Designing a minibinder for a DUF4019 domain-containing protein

The starting design is a 75-residue minibinder that sits across the beta sheet of its target, a DUF4019 domain-containing protein from Enterobacterales.

Target sequence: MKTFIRHLYIIIIIFTSCACSPINDEMAQNGVREFHYMYQQKNYAEIYSKTSNSFKSATTESEFINLLTTANNKNLGKLKSSRIKVKKKIHHIIGNNEVVLVYLSEFSNRIVYETFLFEDVKGTMELKGYNYESLN

Starting design: QLSLYAFVYPDKATAKSAVRLWKRLGLGPGASEQVASERRALKAAGFDDEEIEEVLASDEEEDEDAYIELEEVDD

The predicted pose of the binder on its target:
Amino acid sequence: MKTFIRHLYIIIIIFTSCACSPINDEMAQNGVREFHYMYQQKNYAEIYSKTSNSFKSATTESEFINLLTTANNKNLGKLKSSRIKVKKKIHHIIGNNEVVLVYLSEFSNRIVYETFLFEDVKGTMELKGYNYESLN
Amino acid sequence: QLSLYAFVYPDKATAKSAVRLWKRLGLGPGASEQVASERRALKAAGFDDEEIEEVLASDEEEDEDAYIELEEVDD
């Protein structure tokens, strides 16, 4: 009886763990690569077009273009290198899964941490939040 | 020296979560500069000074409807 209950408990735990939807963090990382590519091309409108509706509620297209124009032309400059430092996968029971990626990014004028919040909307990773901060 | 940032988050909850992640992981400029960064981010997200103090003083809350996987990548 005790051995049977212990095995049943193990089966229940394994079954519960397998109930989480998989998160494609590589797709989110590709989203960062696309963000950086479009940043280098100064195609900020294309970045904005791919953001989530939540992101668009936080900033208008013109505000976002101005933010990245200022970053590229003045505050940060051109991207030289970028490497991922943190992945945070958020599995929601109800609602869309999310991925937070933190990068250490070297720009011509500054080295910053960039944080990208993605939301999985019907199999597409959409940017939901973004920030950077320079020490200098 | 310019102090530079960009913070675009759709609501106070997502902004608070992002700031708490930074605080938990110790990312950014350093202890004293990190607190300044956290305050600036929360202010930009629409928190007032009293709310900011509450966020920074409180323990991290986990969403009961969420399972979180956290990984530090060191290559």

The binder's first strand pairs, backbone to backbone, with target Y130, Y132 and S134, while its second strand pairs with target K85, K87, K89 and H91. Its first helix lies on the face of the sheet, and its second helix reaches target E133. All the structures and binding outcomes described here are computed, and none has been measured.

Each trial makes one or more swaps in the working design, meaning the best binder so far.

Trial 1. Binder S3, in the loop before the first strand, has no consistent contact with the target. What does S3A do?

Result: The swap is predicted to strengthen binding and enters the working design. Alanine only grazes target E133 and S134, so the contacts do little to explain the gain.

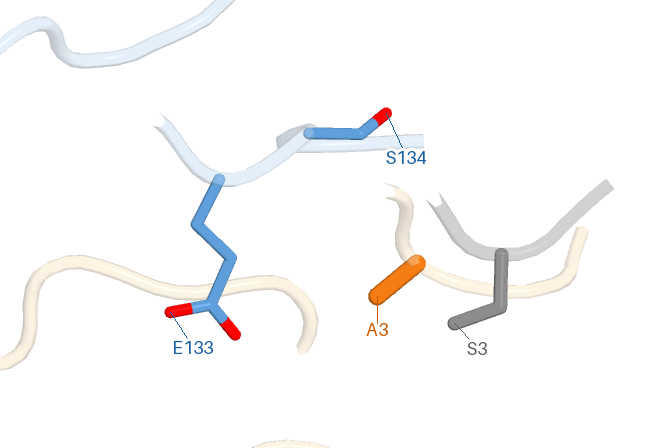
S3A beside target E133 and S134, with the old side chain in gray, the new one in orange and target residues in blue. Only one of the repeated predictions is pictured each time, with dashes for its possible hydrogen bonds; only those that persist from model to model count as bonds in the text.

Trial 2. Binder L70, in the second strand, rests against target K88. How does L70E, which puts a negative charge beside that lysine, fare?

Result: This variant is expected to be a weaker binder, so leucine stays. Glutamate touches target V86 and K88 without forming a salt bridge, and distant binder L4 loses its backbone hydrogen bond to target S134. The cost may reflect a shift in how this particular design sits as much as the local chemistry.

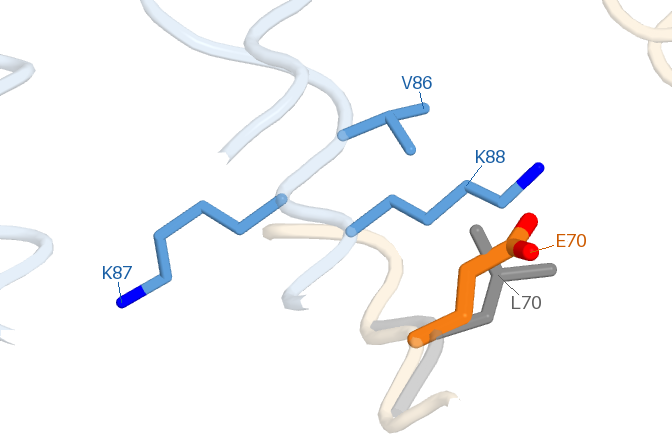
L70E with target V86, K87 and K88.

Trial 3. Binder E69, in the second strand, pairs with the backbone of target K89, lies against K89 and H91, and hydrogen-bonds to H91. What happens when E69D shortens it but keeps the charge?

Result: The swap is predicted to destabilize the complex and is dropped. Only the backbone pairing survives, suggesting that aspartate is too short to lie along those target side chains.

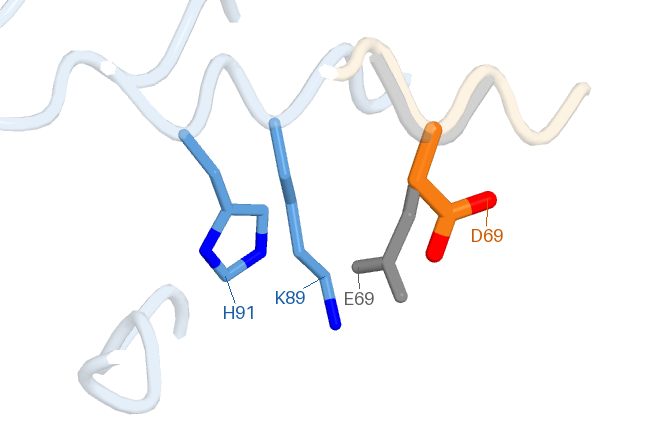
E69D with target K89 and H91.

Trial 4. Binder L4, in the first strand, touches target N75 and R110 and pairs with S134. Binder Y9, in the following loop, contacts target L117, G129, Y130 and N131, hydrogen-bonding to the last. What do L4A and Y9F do together?

Result: The pair is predicted to stabilize the complex, and both swaps are carried forward. A4 keeps leucine's contacts and adds hydrogen bonding to target S134, while F9, lacking the hydroxyl, retains only its contact with target N131. Binder P10 leaves target S54 and replaces binder T14 against target L117. New hydrogen bonds link binder L2 to target R110 and binder W22 to target T115. The smaller side chains may let the binder settle more snugly, but neither swap can be credited alone.

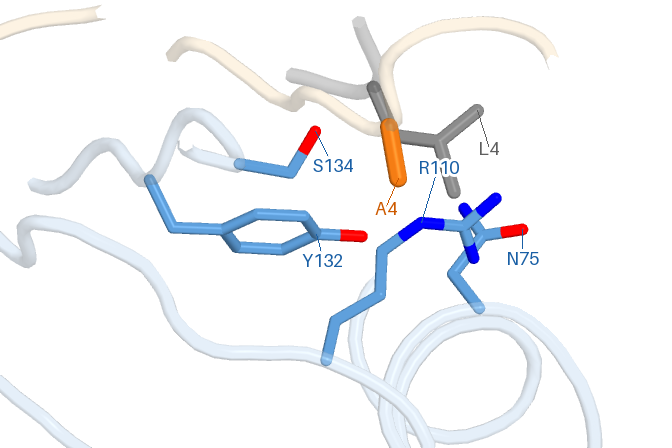
L4A with target N75, R110, Y132 and S134.

Trial 5. In the first strand, binder A4 sits against target N75 and R110, while binder V8 meets target F55 and T59 and pairs with Y130. What follows from A4E with V8A?

Result: Binding is predicted to weaken sharply, and neither swap is kept. The binder cannot be placed reliably on the target. Crowding or charge at position 4, or lost hydrophobic contact at position 8, could be responsible.

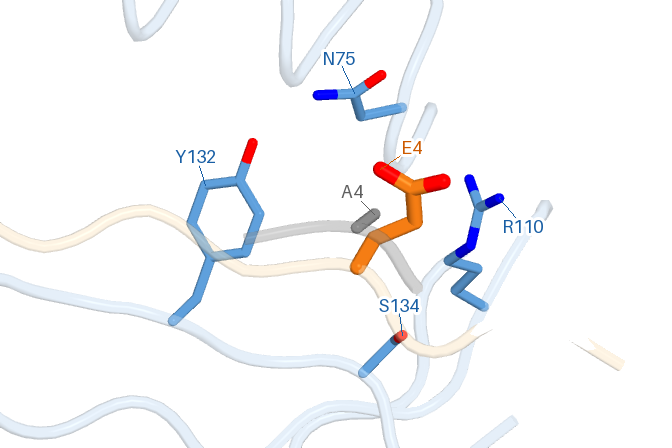
A4E, overlaid on the working design's pose, with target N75, R110, Y132 and S134.

Trial 6. Binder Q1, at the tip of the chain, just brushes target R110. How does Q1K compare?

Result: Predicted binding is about the same, and the working design keeps glutamine. Lysine lies against target R110, bringing like charges close, while binder D75 gains a salt bridge with target R83. These effects may offset each other.

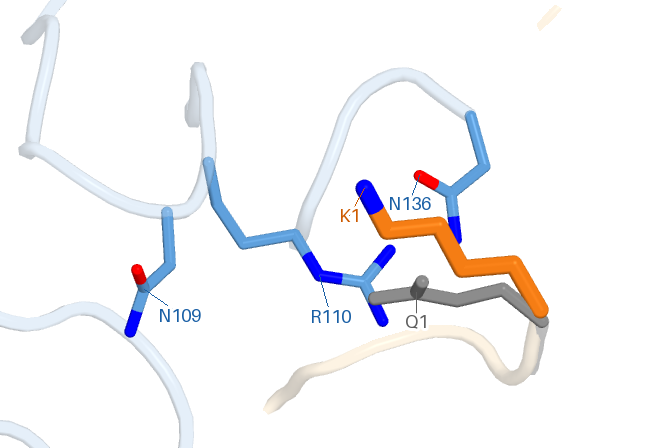
Q1K with target N109, R110 and N136.

Trial 7. Binder P10, in the loop after the first strand, nestles against target L117 and K128. What is the effect of P10W?

Result: The variant is expected to be a far weaker binder and is set aside. No dependable bound arrangement emerges. Proline's compact ring restricts the backbone, so it may hold this loop in a shape that fits the target.

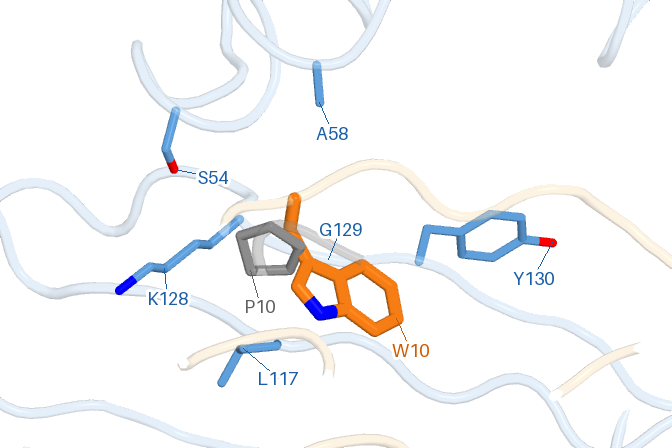
P10W with target S54, A58, L117 and K128 to Y130.

Trial 8. Binder A18, in the first helix, makes no lasting contact with the target. What comes of A18L?

Result: A18L is predicted to strengthen binding and joins the working design. Leucine reaches target V100 and T115, binder W22 now rests on T115 too, and the backbone of binder V8 gains a hydrogen bond to target N131. The larger nonpolar side chain probably fills space that alanine leaves between helix and sheet.

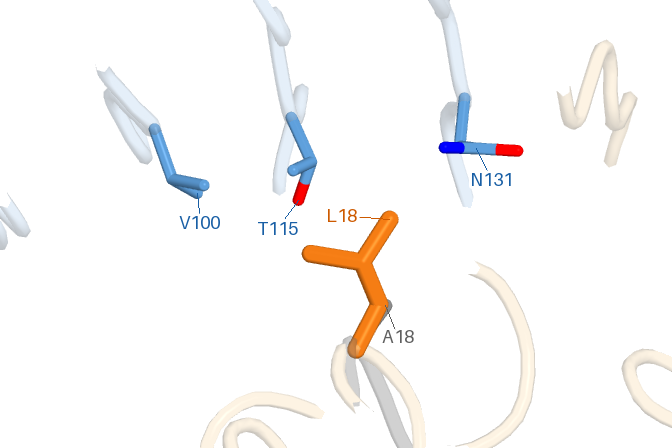
A18L with target V100, T115 and N131.

Trial 9. Binder S37, in the second helix, hydrogen-bonds to target E133. How does the complex respond to S37R?

Result: The swap is predicted to destabilize it, so serine remains. Arginine lies against target E133 but hydrogen-bonds to the backbone of target S134 and N136 instead, and binder V8 loses its bond to target N131. The long side chain seems to overshoot a partner that serine meets directly.

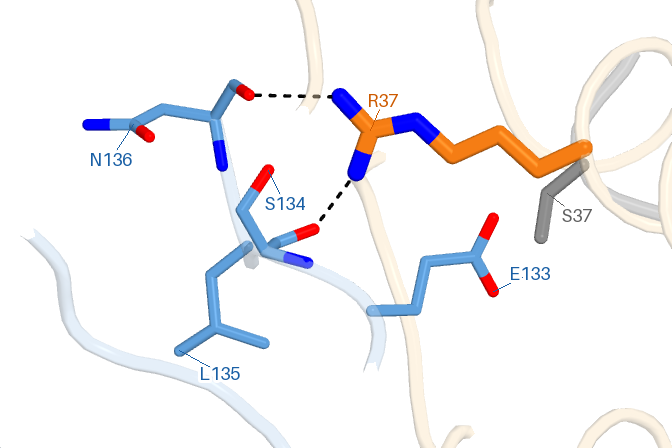
S37R with target E133, S134, L135 and N136.

Trial 10. In the second strand, binder Y67 leans on target H91, and binder E69 contacts target K89 and H91, now with a salt bridge to K89. What do Y67I and E69F do together?

Result: The predicted stability of the complex is essentially unchanged, and neither swap is adopted. Both positions keep their backbone pairing. I67 loses the side-chain contact with target H91, while F69 spans target K89 and H91 without a salt bridge. Reach may matter more than charge at position 69, though the swaps could be masking each other.

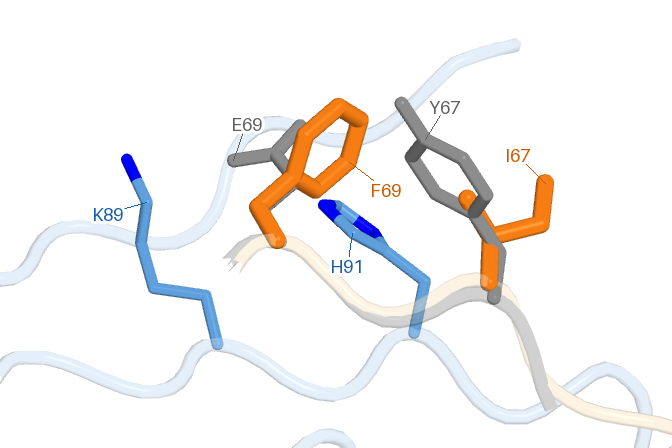
Y67I and E69F with target K89 and H91.

Trial 11. Binder A6, midway along the first strand, tucks against target L67 and Y132 and pairs with the Y132 backbone. What happens when A6S adds a hydroxyl?

Result: This is predicted to weaken binding greatly, and alanine is retained. Serine keeps the same contacts, but binder L18 loses touch with target T115, and binder L27 with target V86. A likely cost is burying a polar group among hydrophobic neighbors with no new hydrogen bond to compensate.

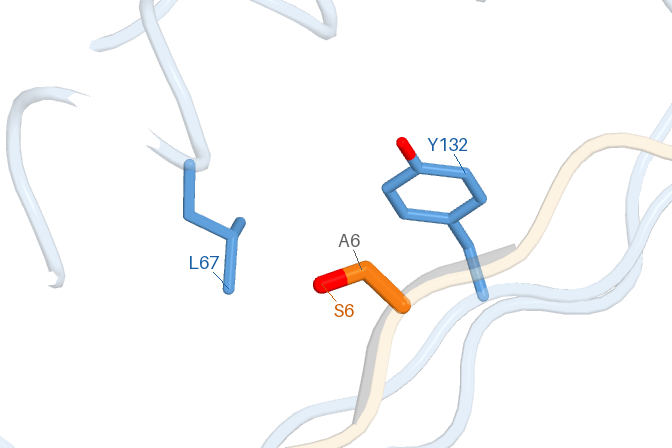
A6S with target L67 and Y132.

Trial 12. Binder L70 still rests on target K88, but the working design has gained L4A, Y9F and A18L since trial 2. What does L70E do now?

Result: This time the variant is expected to bind about as well as the working design, which keeps leucine. Glutamate maintains contact with target K88, while binder E71 stops leaning on target K87. The contrast with trial 2 suggests that the swap's cost depends on the rest of the binder.

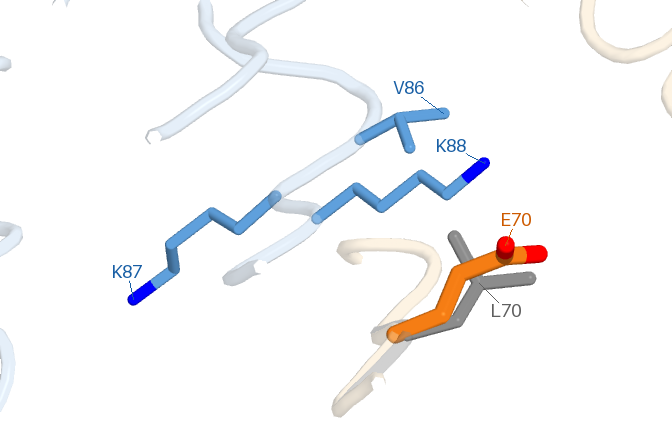
L70E beside target V86, K87 and K88.

Trial 13. Binder E71, in the second strand, lies against target K87 and pairs with its backbone. What does removing the charge with E71Q do?

Result: Predicted binding holds roughly level, and glutamate stays. Glutamine makes the same contacts, so this position probably contributes through backbone pairing and shape more than charge.

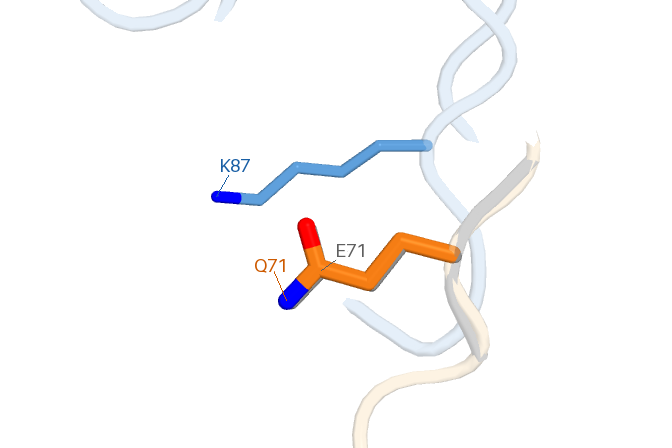
E71Q with target K87.

Trial 14. Binder P10 sits in its loop against target L117 and K128. How does P10Q, bringing a flexible polar side chain, fare?

Result: The swap is predicted to destabilize the complex severely and is discarded. As with tryptophan, the binder finds no reliable placement. Such different replacements faring alike suggests that the loss of proline's shape matters more than bulk alone.

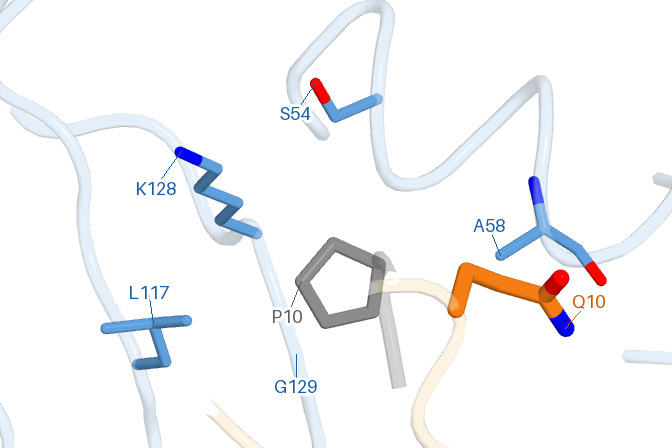
P10Q, overlaid on the working design's pose, with target S54, A58, L117, K128 and G129.

Trial 15. Binder F9, just past the first strand, touches target N131, and binder L70 touches target K88. What is the effect of F9W with L70E?

Result: A much weaker binder is expected, and the working design stands. W9 spreads over target T115, G129, Y130 and N131, E70 stays on target K88, and binder E71 gains a salt bridge with target K87. However, binder W22 no longer rests on T115, and binder V8 loses its bond to N131. Since L70E alone changes little in this design, tryptophan is the likelier cause, perhaps by crowding its neighbors.

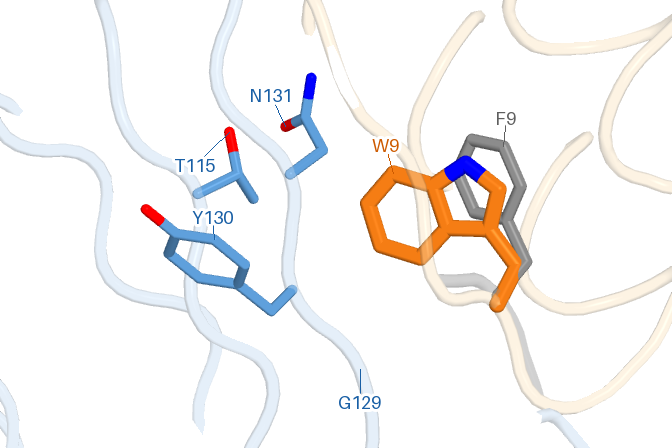
F9W with target T115, G129, Y130 and N131.

Trial 16. Binder L70 offers target K88 a nonpolar surface. What happens with the polar but uncharged L70Q?

Result: Binding is predicted to weaken, so the swap is not kept. Glutamine only skims target K87 and K88, and binder L27 parts from target V86, although binder A66 gains contact with target H92. Leucine probably covers the hydrocarbon stem of K88 better than glutamine does.

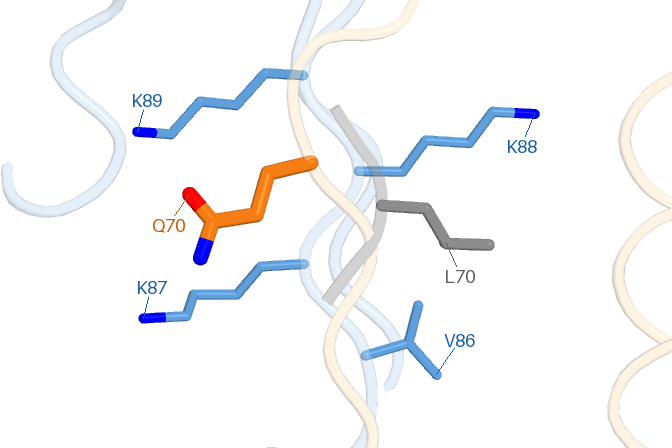
L70Q with target V86, K87, K88 and K89.

Trial 17. In the first strand, binder A6 fits against target L67 and Y132, and binder F7 lies on target N131. What follows from A6G with F7L?

Result: The pair is predicted to destabilize the complex greatly and is dropped. L7 still touches target N131. G6 keeps its backbone pairing and bonds to N131, but has no side chain to set against target L67 and Y132. Losing that methyl group and loosening the strand could explain the outcome, though F7L may contribute.

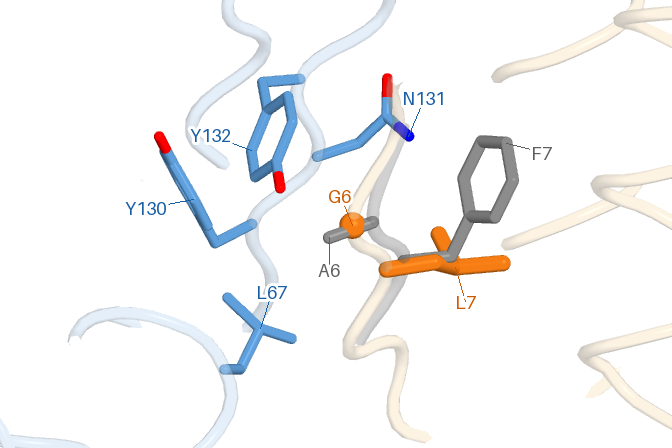
A6G and F7L with target L67, Y130, N131 and Y132.

Trial 18. Binder A6 presents just a methyl group to target L67 and Y132. How does the longer side chain of A6Q compare?

Result: The variant is expected to be a far weaker binder, and alanine stays. Glutamine touches target L67 and gains a backbone hydrogen bond to target N131, but loses both contact and pairing with Y132. Binder A4 and V8 lose hydrogen bonds too, suggesting that a large polar residue here pushes the strand out of place.

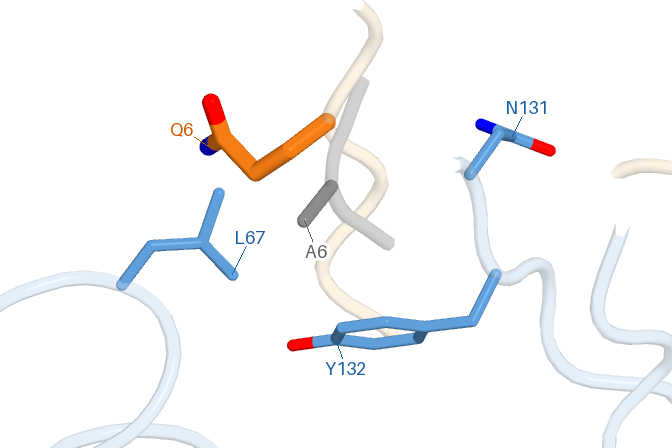
A6Q with target L67, N131 and Y132.

Trial 19. Binder L2, in the opening loop, makes a backbone hydrogen bond to target R110, and binder F9 rests on target N131. What do L2V and F9A do together?

Result: They are predicted to weaken binding by a wide margin, and neither is kept. V2 preserves the bond to target R110, but A9 leaves N131 and merely grazes target A58. Binder V8, P10 and L18 lose their respective contacts with target N131, L117 and T115. The missing ring is a plausible cause, although neither swap is tested alone.

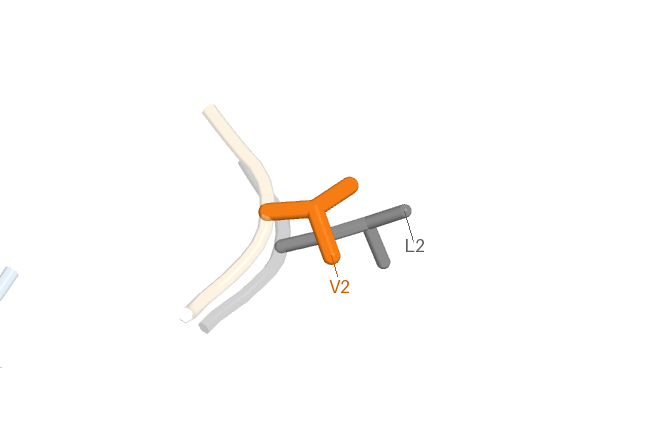
L2V, with no target residue near enough to be drawn.

The best design overall is the working design from trial 8, carrying S3A, L4A, Y9F and A18L. It is expected to be a far stronger binder than the starting design, and its interface is predicted with confidence.

Final design: QLAAYAFVFPDKATAKSLVRLWKRLGLGPGASEQVASERRALKAAGFDDEEIEEVLASDEEEDEDAYIELEEVDD

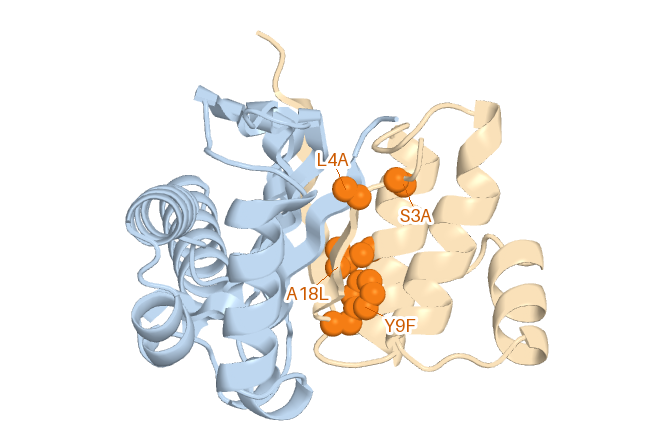
The whole final complex, with the target in pale blue, the binder in pale orange and side chains that differ from the start as orange spheres.

For this target, the predictions favor a binder that pairs a strand with each edge of the sheet and covers the face between with hydrophobic side chains. On the first strand, binder position 6 calls for alanine against target L67 and Y132. Alanine at 4, valine at 8 and phenylalanine at 9 belong to the favored arrangement, though their evidence comes from paired swaps, and proline is strongly preferred at 10. Over the sheet, leucine at 18 reaches target V100 and T115, alongside binder L21, W22, L25 and L27. Target E133 is met by a short hydrogen-bonding serine at 37 and a salt bridge from binder R40.

The second strand appears more tolerant. Beyond backbone pairing, the predictions favor a side chain at 69 long enough to reach target K89 and H91, and neither replacement tried at 70 improves on leucine. Negative charge at 70 or 71 brings no predicted advantage, despite the nearby target lysines.

The changes the predictions most disfavor are glycine or polar residues at 6, replacing proline at 10, and tryptophan or alanine at 9, with glycine and the position 9 changes seen only in paired swaps. A4E with V8A is similarly costly, while arginine at 37, aspartate at 69 and glutamine at 70 carry smaller predicted penalties.